# Reviewing a minibinder against a Streptomyces helix-turn-helix protein

A lone cysteine sits on a helix in the binding site of this target, a helix-turn-helix domain-containing protein from Streptomyces. Leucines and arginines surround it, and the site extends onto neighbouring strands and a loop. The binder is a helical minibinder of 79 residues.

Target sequence: MFSDDQLEVLQAMVRAGTLARAARELGMTPLAVCRRLAEVEAVLGQAVLQPYGRHIRLTRAAGRLARELALTGDP

Starting binder: MSEEEKAEGYAAQMGALPKSPKKRKELVEFMKKVEREFEKVDPEDDDATDEILLRAAREFMKKFGFSETRSYALAYAFQ

Modelled complex:
């Protein structure tokens, strides 16, 4: 079970696409965003971030999780 | 707090603070170097900031054996 803070960070990553943009949207430091993502990574048992071309994005598994949580935990 | 103490605190928050004093000094110096790279670019320039982040993360993984997420966190520590 993921916390509200962890879900919030995942959803922001989906909307914003990058760590820096997600952090700004949430009013959090990028370090704090990464801490939440590391917690998600530990629960999921898989990486949640990956290099993608010149950018860093959610992995497919993390993206699927974010979509599934949005369907069950409508804000 | 000094920048050194801040850097060590950030690394500790990520479970990344080395036990060796020599490795701690190397980590802190690299984290500060990365911060200076970020100071030279527009923080809203996603291409420039992601280039710094990816390059720094590769160095963190190579030199210290960190995971990607932990490496991204340490690259952003002062941001």
């Amino acid at each position: 079970m993921f916390s509200d803070d962890q879900l919030e960070v995942l959803q922001a990553m989906v909307r914003a696409g990058t760590l820096a943009r997600a952090a700004r949207e949430l009013g959090m430091t990028p370090l704090a965003v990464c801490r939440r993502l590391a917690e998600v990574e530990a629960v999921l048992g898989q990486a949640v971030l990956q290099p993608y071309g010149r950018h860093i994005r959610l992995t497919r598994a993390a993206g699927r999780l974010a979509r599934e949580l949005a369907l069950t935990g409508d804000p | 707090m000094s920048e050194e103490e801040k850097a060590e605190g950030y690394a500790a928050q990520m479970g990344a603070l080395p036990k060796s004093p020599k490795k701690r000094k190397e980590l802190v110096e690299f984290m500060k170097k990365v911060e200076r790279e970020f100071e030279k670019v527009d923080p809203e320039d996603d291409d420039a900031t992601d280039e710094i982040l990816l390059r720094a993360a590769r160095e963190f993984m190579k030199k210290f054996g960190f995971s990607e997420t932990r490496s991204y966190a340490l690259a952003y520590a002062f941001q």

All structures and binding outcomes here are computed predictions, not measurements. Each mutant is compared with the baseline, the best design up to that point.

## 1. S67T

Binder S67 lies in a loop and has no steady contact with the target. Following S67T, the binder is predicted to bind more tightly, and the edit joins the baseline. Threonine makes no steady contact either, so the contacts do not explain the gain.

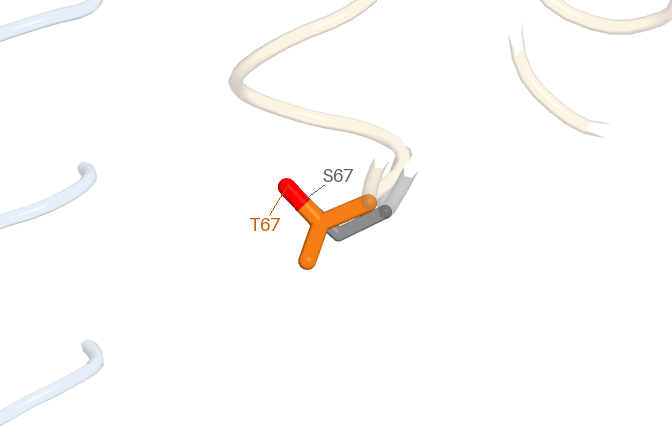
S67T, with no target residue near enough to draw; close-ups show the old side chain in gray, the new in orange and target residues in blue. Throughout, dashed lines are the polar contacts of just the one model drawn; only those that persist from model to model count as bonds in the text.

## 2. E68S

E68, in binder helix 4, rests against the target's P51. Should the binder carry E68S, its predicted affinity falls sharply, so glutamate stays. The mutant has no reliable modelled pose, which leaves the cause uncertain. Serine's weaker preference for helices may contribute.

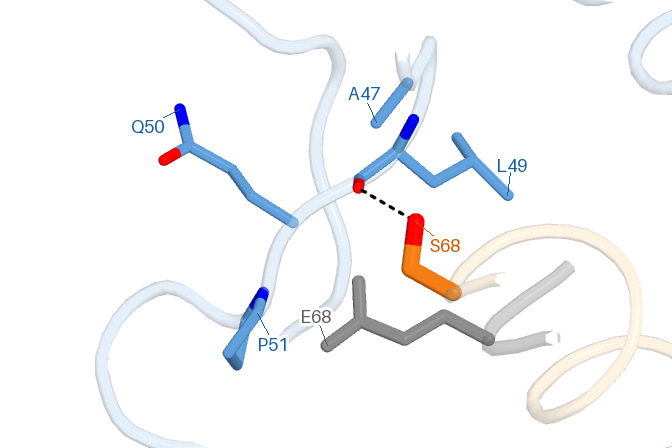
E68S beside target A47, L49, Q50 and P51.

## 3. Y10H

Y10, in binder helix 1, leans on the target's L31. Given Y10H, the mutant is expected to fall short of the baseline, and the edit is dropped. Histidine still touches L31 and adds a hydrogen bond to target R35, but binder M14 loses L31. The new bond probably does not repay the poorer nonpolar cover of that leucine.

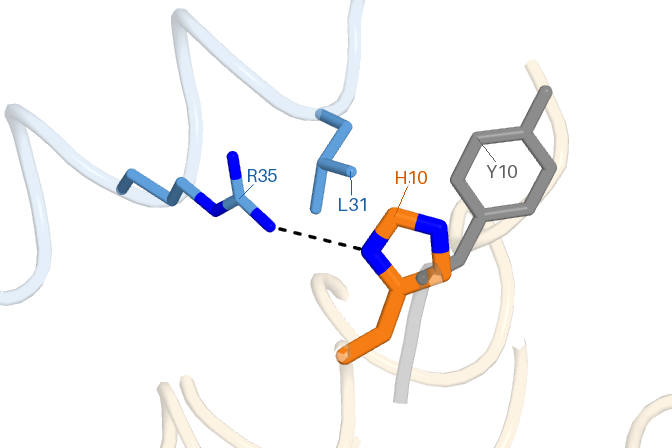
Y10H with target L31 and R35.

## 4. A73G

A73, in binder helix 4, points its methyl group at the target's cysteine, C34. If A73G goes ahead, the baseline is predicted to be outperformed, so the edit is carried forward. Glycine only grazes target L31 and C34, but binder Q13 now reaches L31 and M14 reaches C34, although binder D47 loses its hydrogen bond to target H55. Removing the methyl seems to let helix 1 settle closer, outweighing glycine's usual cost in a helix.

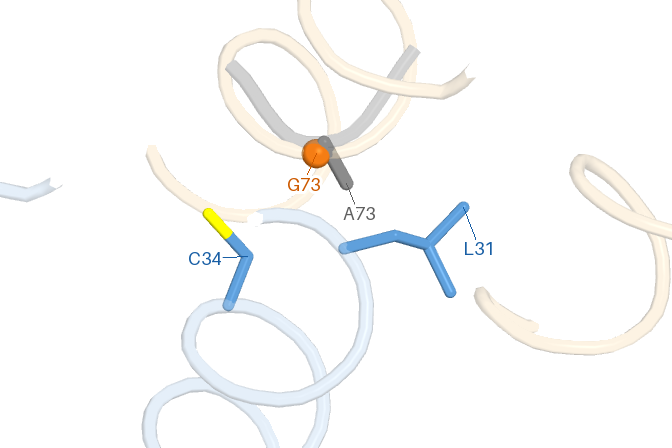
A73G facing target L31 and C34.

## 5. T69A

T69, in binder helix 4, packs against target L37, A38 and L49 and hydrogen-bonds to E41. T69A is predicted to leave the binder less able to bind, and threonine stays. Alanine touches L37, A38 and E41 but gives up L49 and the hydrogen bond. Binder T67 bonds to E41 instead, while binder E68 comes close to that like charge. Lost packing and repulsion could both contribute.

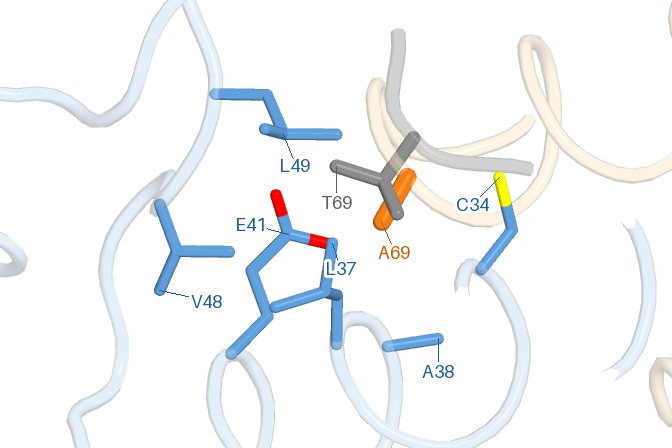
T69A among target C34, L37, A38, E41, V48 and L49.

## 6. L53V

L53, in binder helix 3, sits against the target's I56. The computed verdict on L53V is a large gain, and the baseline becomes S67T + A73G + L53V. Valine keeps the I56 contact, while binder D47 now packs against target R54 and regains its bond to H55. The shorter side chain may seat helix 3 better along this strand and loop. The gain comes despite binder D46 losing its salt bridge to target R21, E68 leaving target P51 and Y72 leaving target L19.

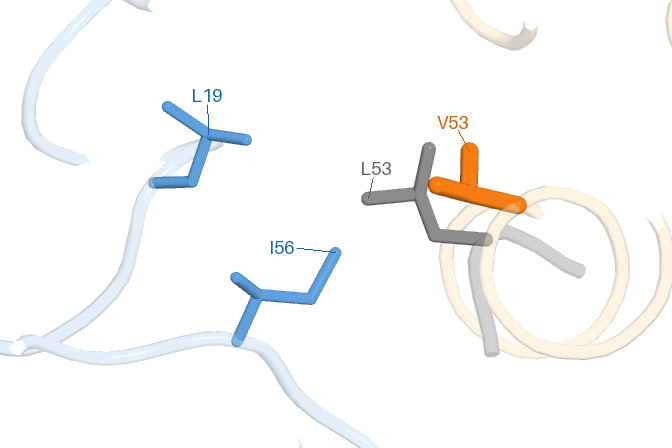
L53V near target L19 and I56.

## 7. D47M

D47, in binder helix 3, lies against the target's R54, forms a salt bridge with it and hydrogen-bonds to H55. Following D47M, the binder is expected to bind far less tightly, so aspartate is kept. Methionine still touches R54 but makes neither polar interaction, suggesting that the carboxylate is what counts.

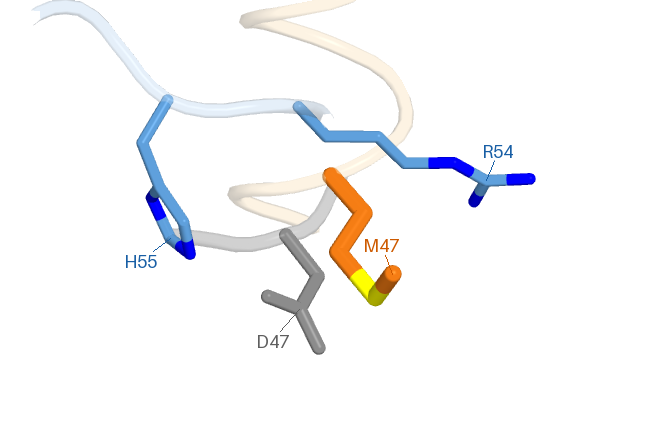
D47M alongside target R54 and H55.

## 8. M14G

M14, in binder helix 1, spans the target's L31, C34 and R35. With M14G, modelled affinity drops steeply, and the edit is set aside. Glycine makes no steady contact, and binder Y10 and Q13 both lose L31. Methionine appears to anchor this stretch of the helix.

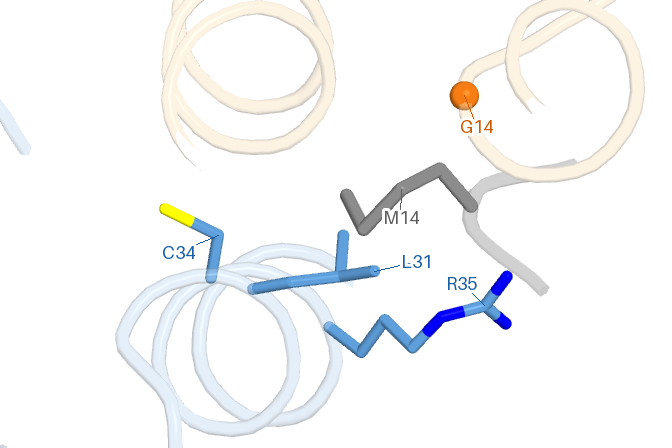
M14G opposite target L31, C34 and R35.

## 9. D50H

D50, in binder helix 3, packs against the target's H55 and hydrogen-bonds to it. Given D50H, the mutant is expected to trail the baseline badly, and aspartate remains. Histidine bonds to the backbone of target G53, R54 and H55 and touches R54, H55 and I56. Its neighbours lose out, however: binder D47 parts from H55, V53 from I56 and D46 from its salt bridge with target R24. The ring likely disturbs a better arrangement than it creates.

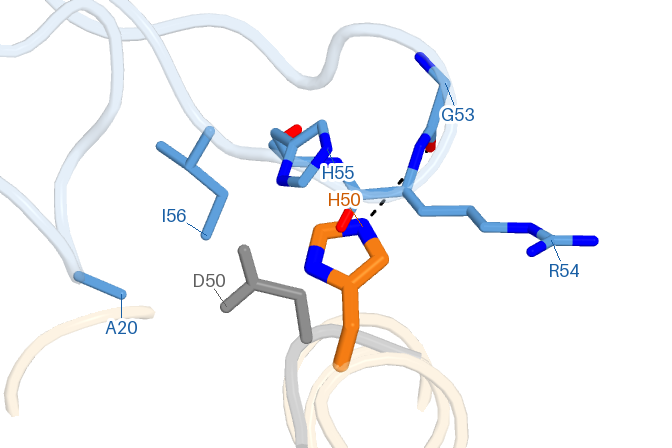
D50H with target A20, G53, R54, H55 and I56.

## 10. T69Y

In this baseline, binder T69 nestles among target C34, L37, A38 and L49 and bonds to E41. If T69Y goes ahead, the baseline is predicted to be much the better binder, so it stands. Tyrosine retains only A38, and binder V53 loses target I56. The hollow seems too small for an aromatic ring.

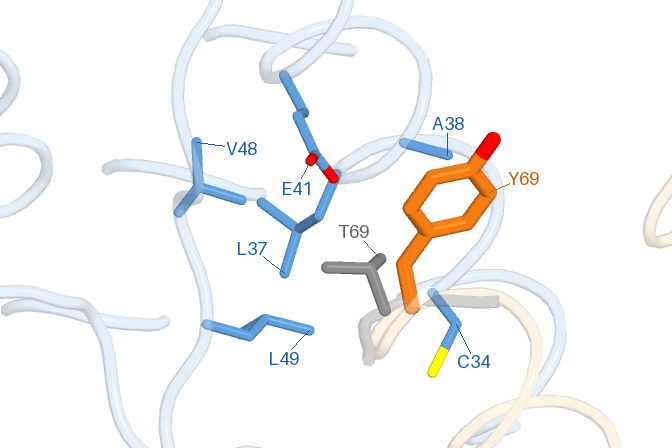
T69Y amid target C34, L37, A38, E41, V48 and L49.

## 11. G73N

Binder G73 just brushes the target's L31 and C34. G73N is predicted to leave the binder far less able to bind, and glycine is retained. Asparagine packs against C34, and binder Y76 picks up L31 and C34, but binder Y10, Q13 and M14 all lose L31. The added side chain probably wedges helix 1 away.

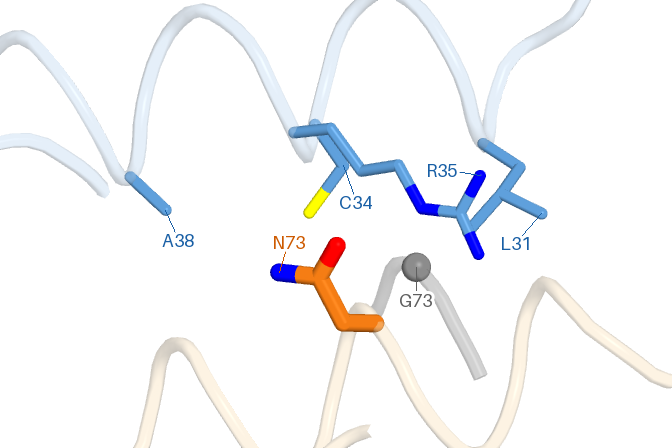
G73N facing target L31, C34, R35 and A38.

## 12. Y76W

Y76, in binder helix 4, covers the target's L19 and P30. For Y76W the computed verdict is a large loss, so tyrosine stays. Tryptophan keeps P30 but misses L19, perhaps because its broader ring cannot take the same orientation.

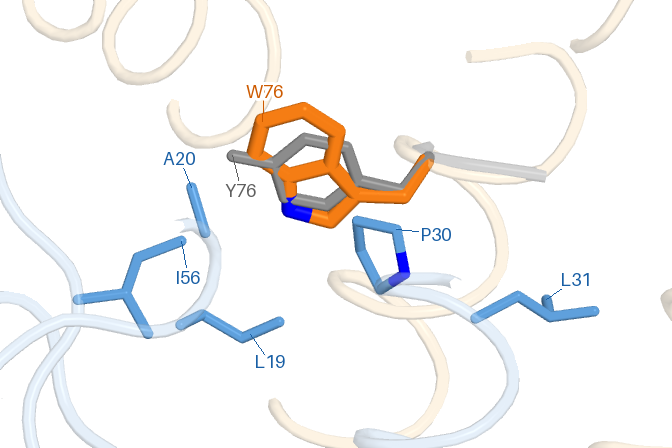
Y76W near target L19, A20, P30, L31 and I56.

## 13. T69A

This edit now meets a baseline containing V53, where binder T69 touches target C34, L37, A38 and L49 and bonds to E41. Following T69A, the binder is predicted to bind about as tightly as the baseline, which is left unchanged. Alanine keeps L37 and A38; again binder T67 bonds to E41 and binder E68 approaches it. Since the same edit was a predicted loss earlier, threonine's value seems to depend on how the rest of the binder sits.

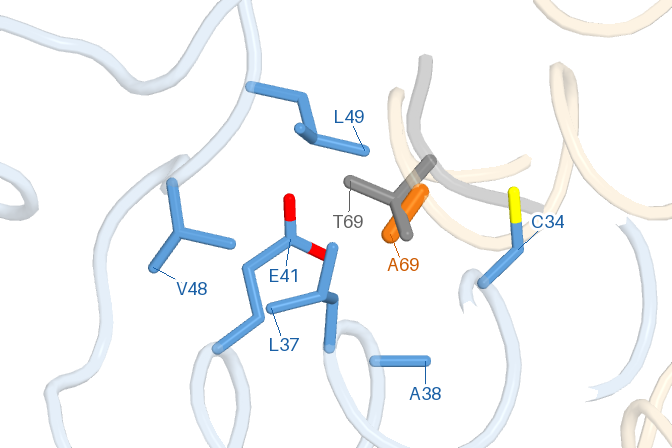
T69A in the V53 background, with target C34, L37, A38, E41, V48 and L49.

## 14. L54N

L54, in binder helix 3, lies across the target's P51, R54 and I56. Should the binder carry L54N, its predicted affinity declines, so leucine remains. Asparagine keeps I56 and bonds to the backbone of R54 and H55, but no longer packs against P51 or R54. These bonds apparently cannot replace leucine's nonpolar fit.

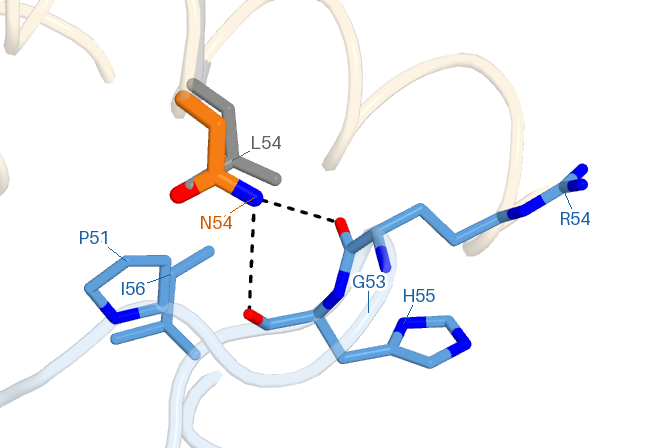
L54N beside target P51, G53, R54, H55 and I56.

## 15. Q79H

Q79, the binder's last residue, only skims the target's P30. Given Q79H, the mutant is expected to roughly equal the baseline, and the edit is not adopted. Histidine is just as peripheral, which probably explains the indifference despite some shifted contacts elsewhere.

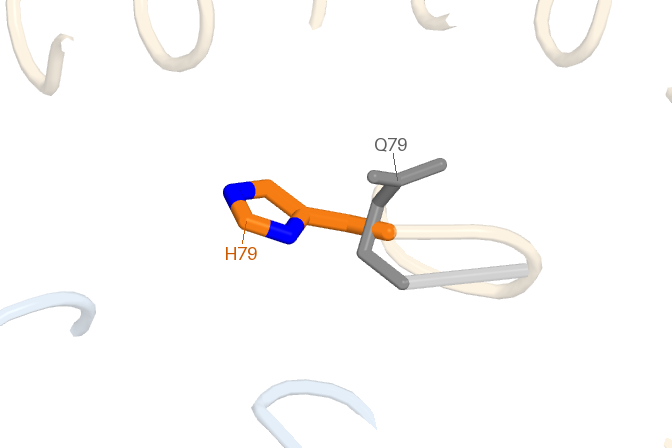
Q79H, with no target residue close enough to appear.

## 16. M14F

Binder M14 bridges target L31, C34 and R35. If M14F goes ahead, the baseline is predicted to remain the better binder, and methionine stays. Phenylalanine reaches the same residues, but binder Q13 loses L31. A rigid ring may fit this surface less closely than a flexible chain.

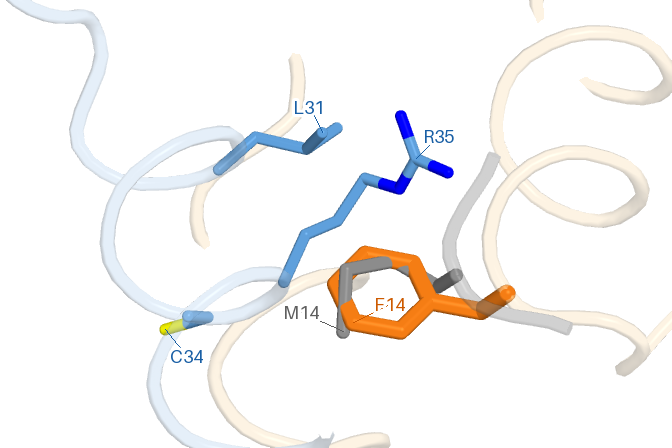
M14F against target L31, C34 and R35.

## 17. G73L

Binder G73 sits at the edge of contact with target L31 and C34. G73L is expected to leave the binder much less able to bind, and it is discarded. Leucine packs against target C34 and R35, yet binder Y10, Q13 and M14 lose L31, just as with asparagine. Polar and nonpolar side chains cause the same disruption, pointing to bulk as the problem.

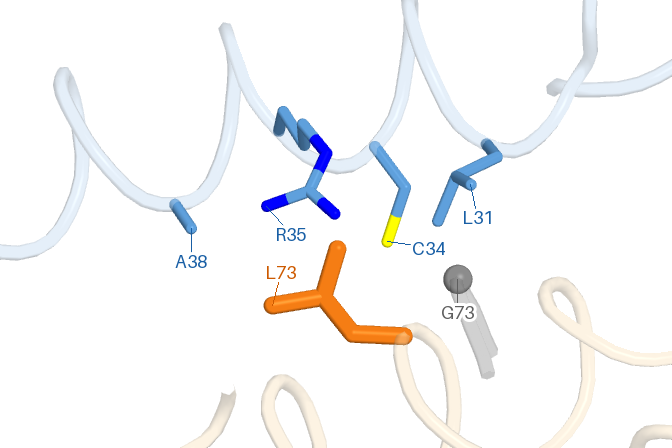
G73L opposite target L31, C34, R35 and A38.

## 18. Y76M

Binder Y76 rests on target L19 and P30. The computed verdict on Y76M is a loss, so tyrosine is kept. Methionine touches both residues, while binder D46 switches its salt bridge from target R24 to R21 and binder D47 stops packing against target R54. The contacts offer no clear cause, though tyrosine's flat ring may simply fit better.

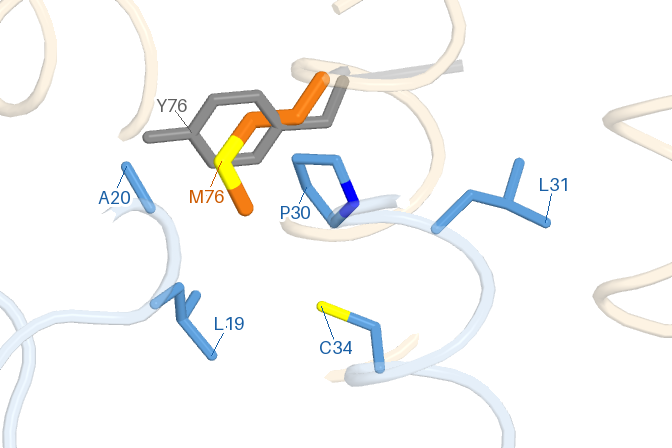
Y76M with target L19, A20, P30, L31 and C34.

## 19. M14D

Binder M14 lays a nonpolar chain over target L31, C34 and R35. Following M14D, the binder is predicted to bind far less tightly, and the baseline stands. Aspartate scarcely reaches R35 and forms no salt bridge with it, while binder Q13 loses L31. Despite the nearby positive charge, this position seems to need nonpolar reach.

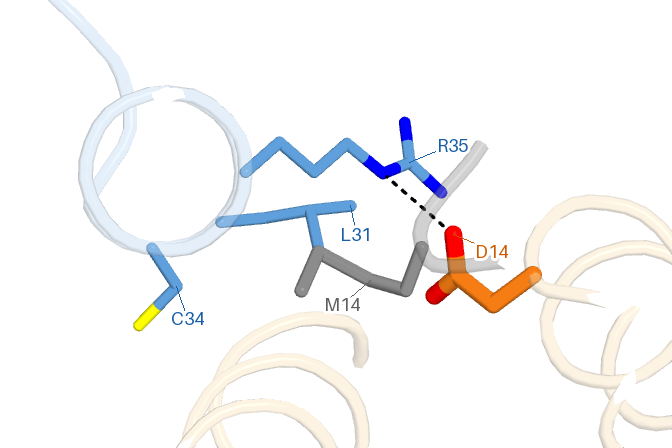
M14D near target L31, C34 and R35.

## What this target wants

The best design is S67T + A73G + L53V. It is predicted to bind far better than the starting binder, and its modelled interface is confident.

Final binder: MSEEEKAEGYAAQMGALPKSPKKRKELVEFMKKVEREFEKVDPEDDDATDEIVLRAAREFMKKFGFTETRSYGLAYAFQ

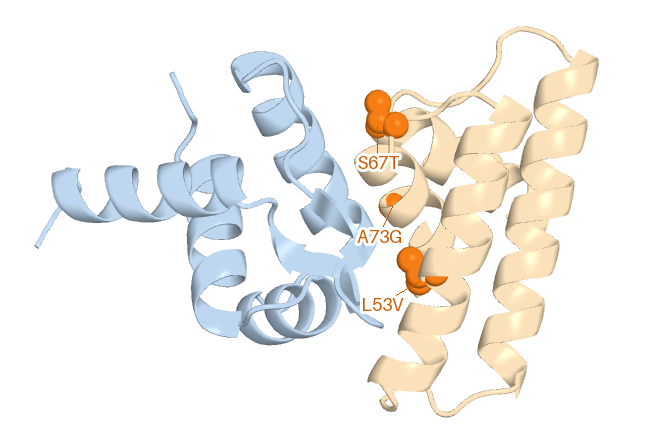
The final complex, with the target in pale blue, the binder in pale orange and side chains that differ from the start as orange spheres.

Around the target's L31 and C34, the predictions favor nonpolar cover from binder helix 1: tyrosine at 10 and flexible methionine at 14, with Q13 alongside. Glycine at binder position 73 appears to make room for them. Along the target's strands and loop, they favor aspartates at binder positions 47 and 50, the first engaging target R54 and both bonding to H55. Compact valine at 53 and leucine at 54 cover target I56, helped by binder Y72.

In helix 4, the predictions favor a small side chain at 69, preferably threonine, near target L37, A38 and E41, and tyrosine at 76 over target L19 and P30. They also prefer threonine at binder position 67 and glutamate at 68 to serine, for reasons the contacts leave open.

The predictions argue against bulk at binder positions 69 and 73, tryptophan at 76, a short or acidic residue at 14, and giving up either aspartate at 47 or 50. They also disfavor trading nonpolar packing for hydrogen bonds at 10 or 54. Judge each edit by what its neighbours keep as well as by what the new side chain touches.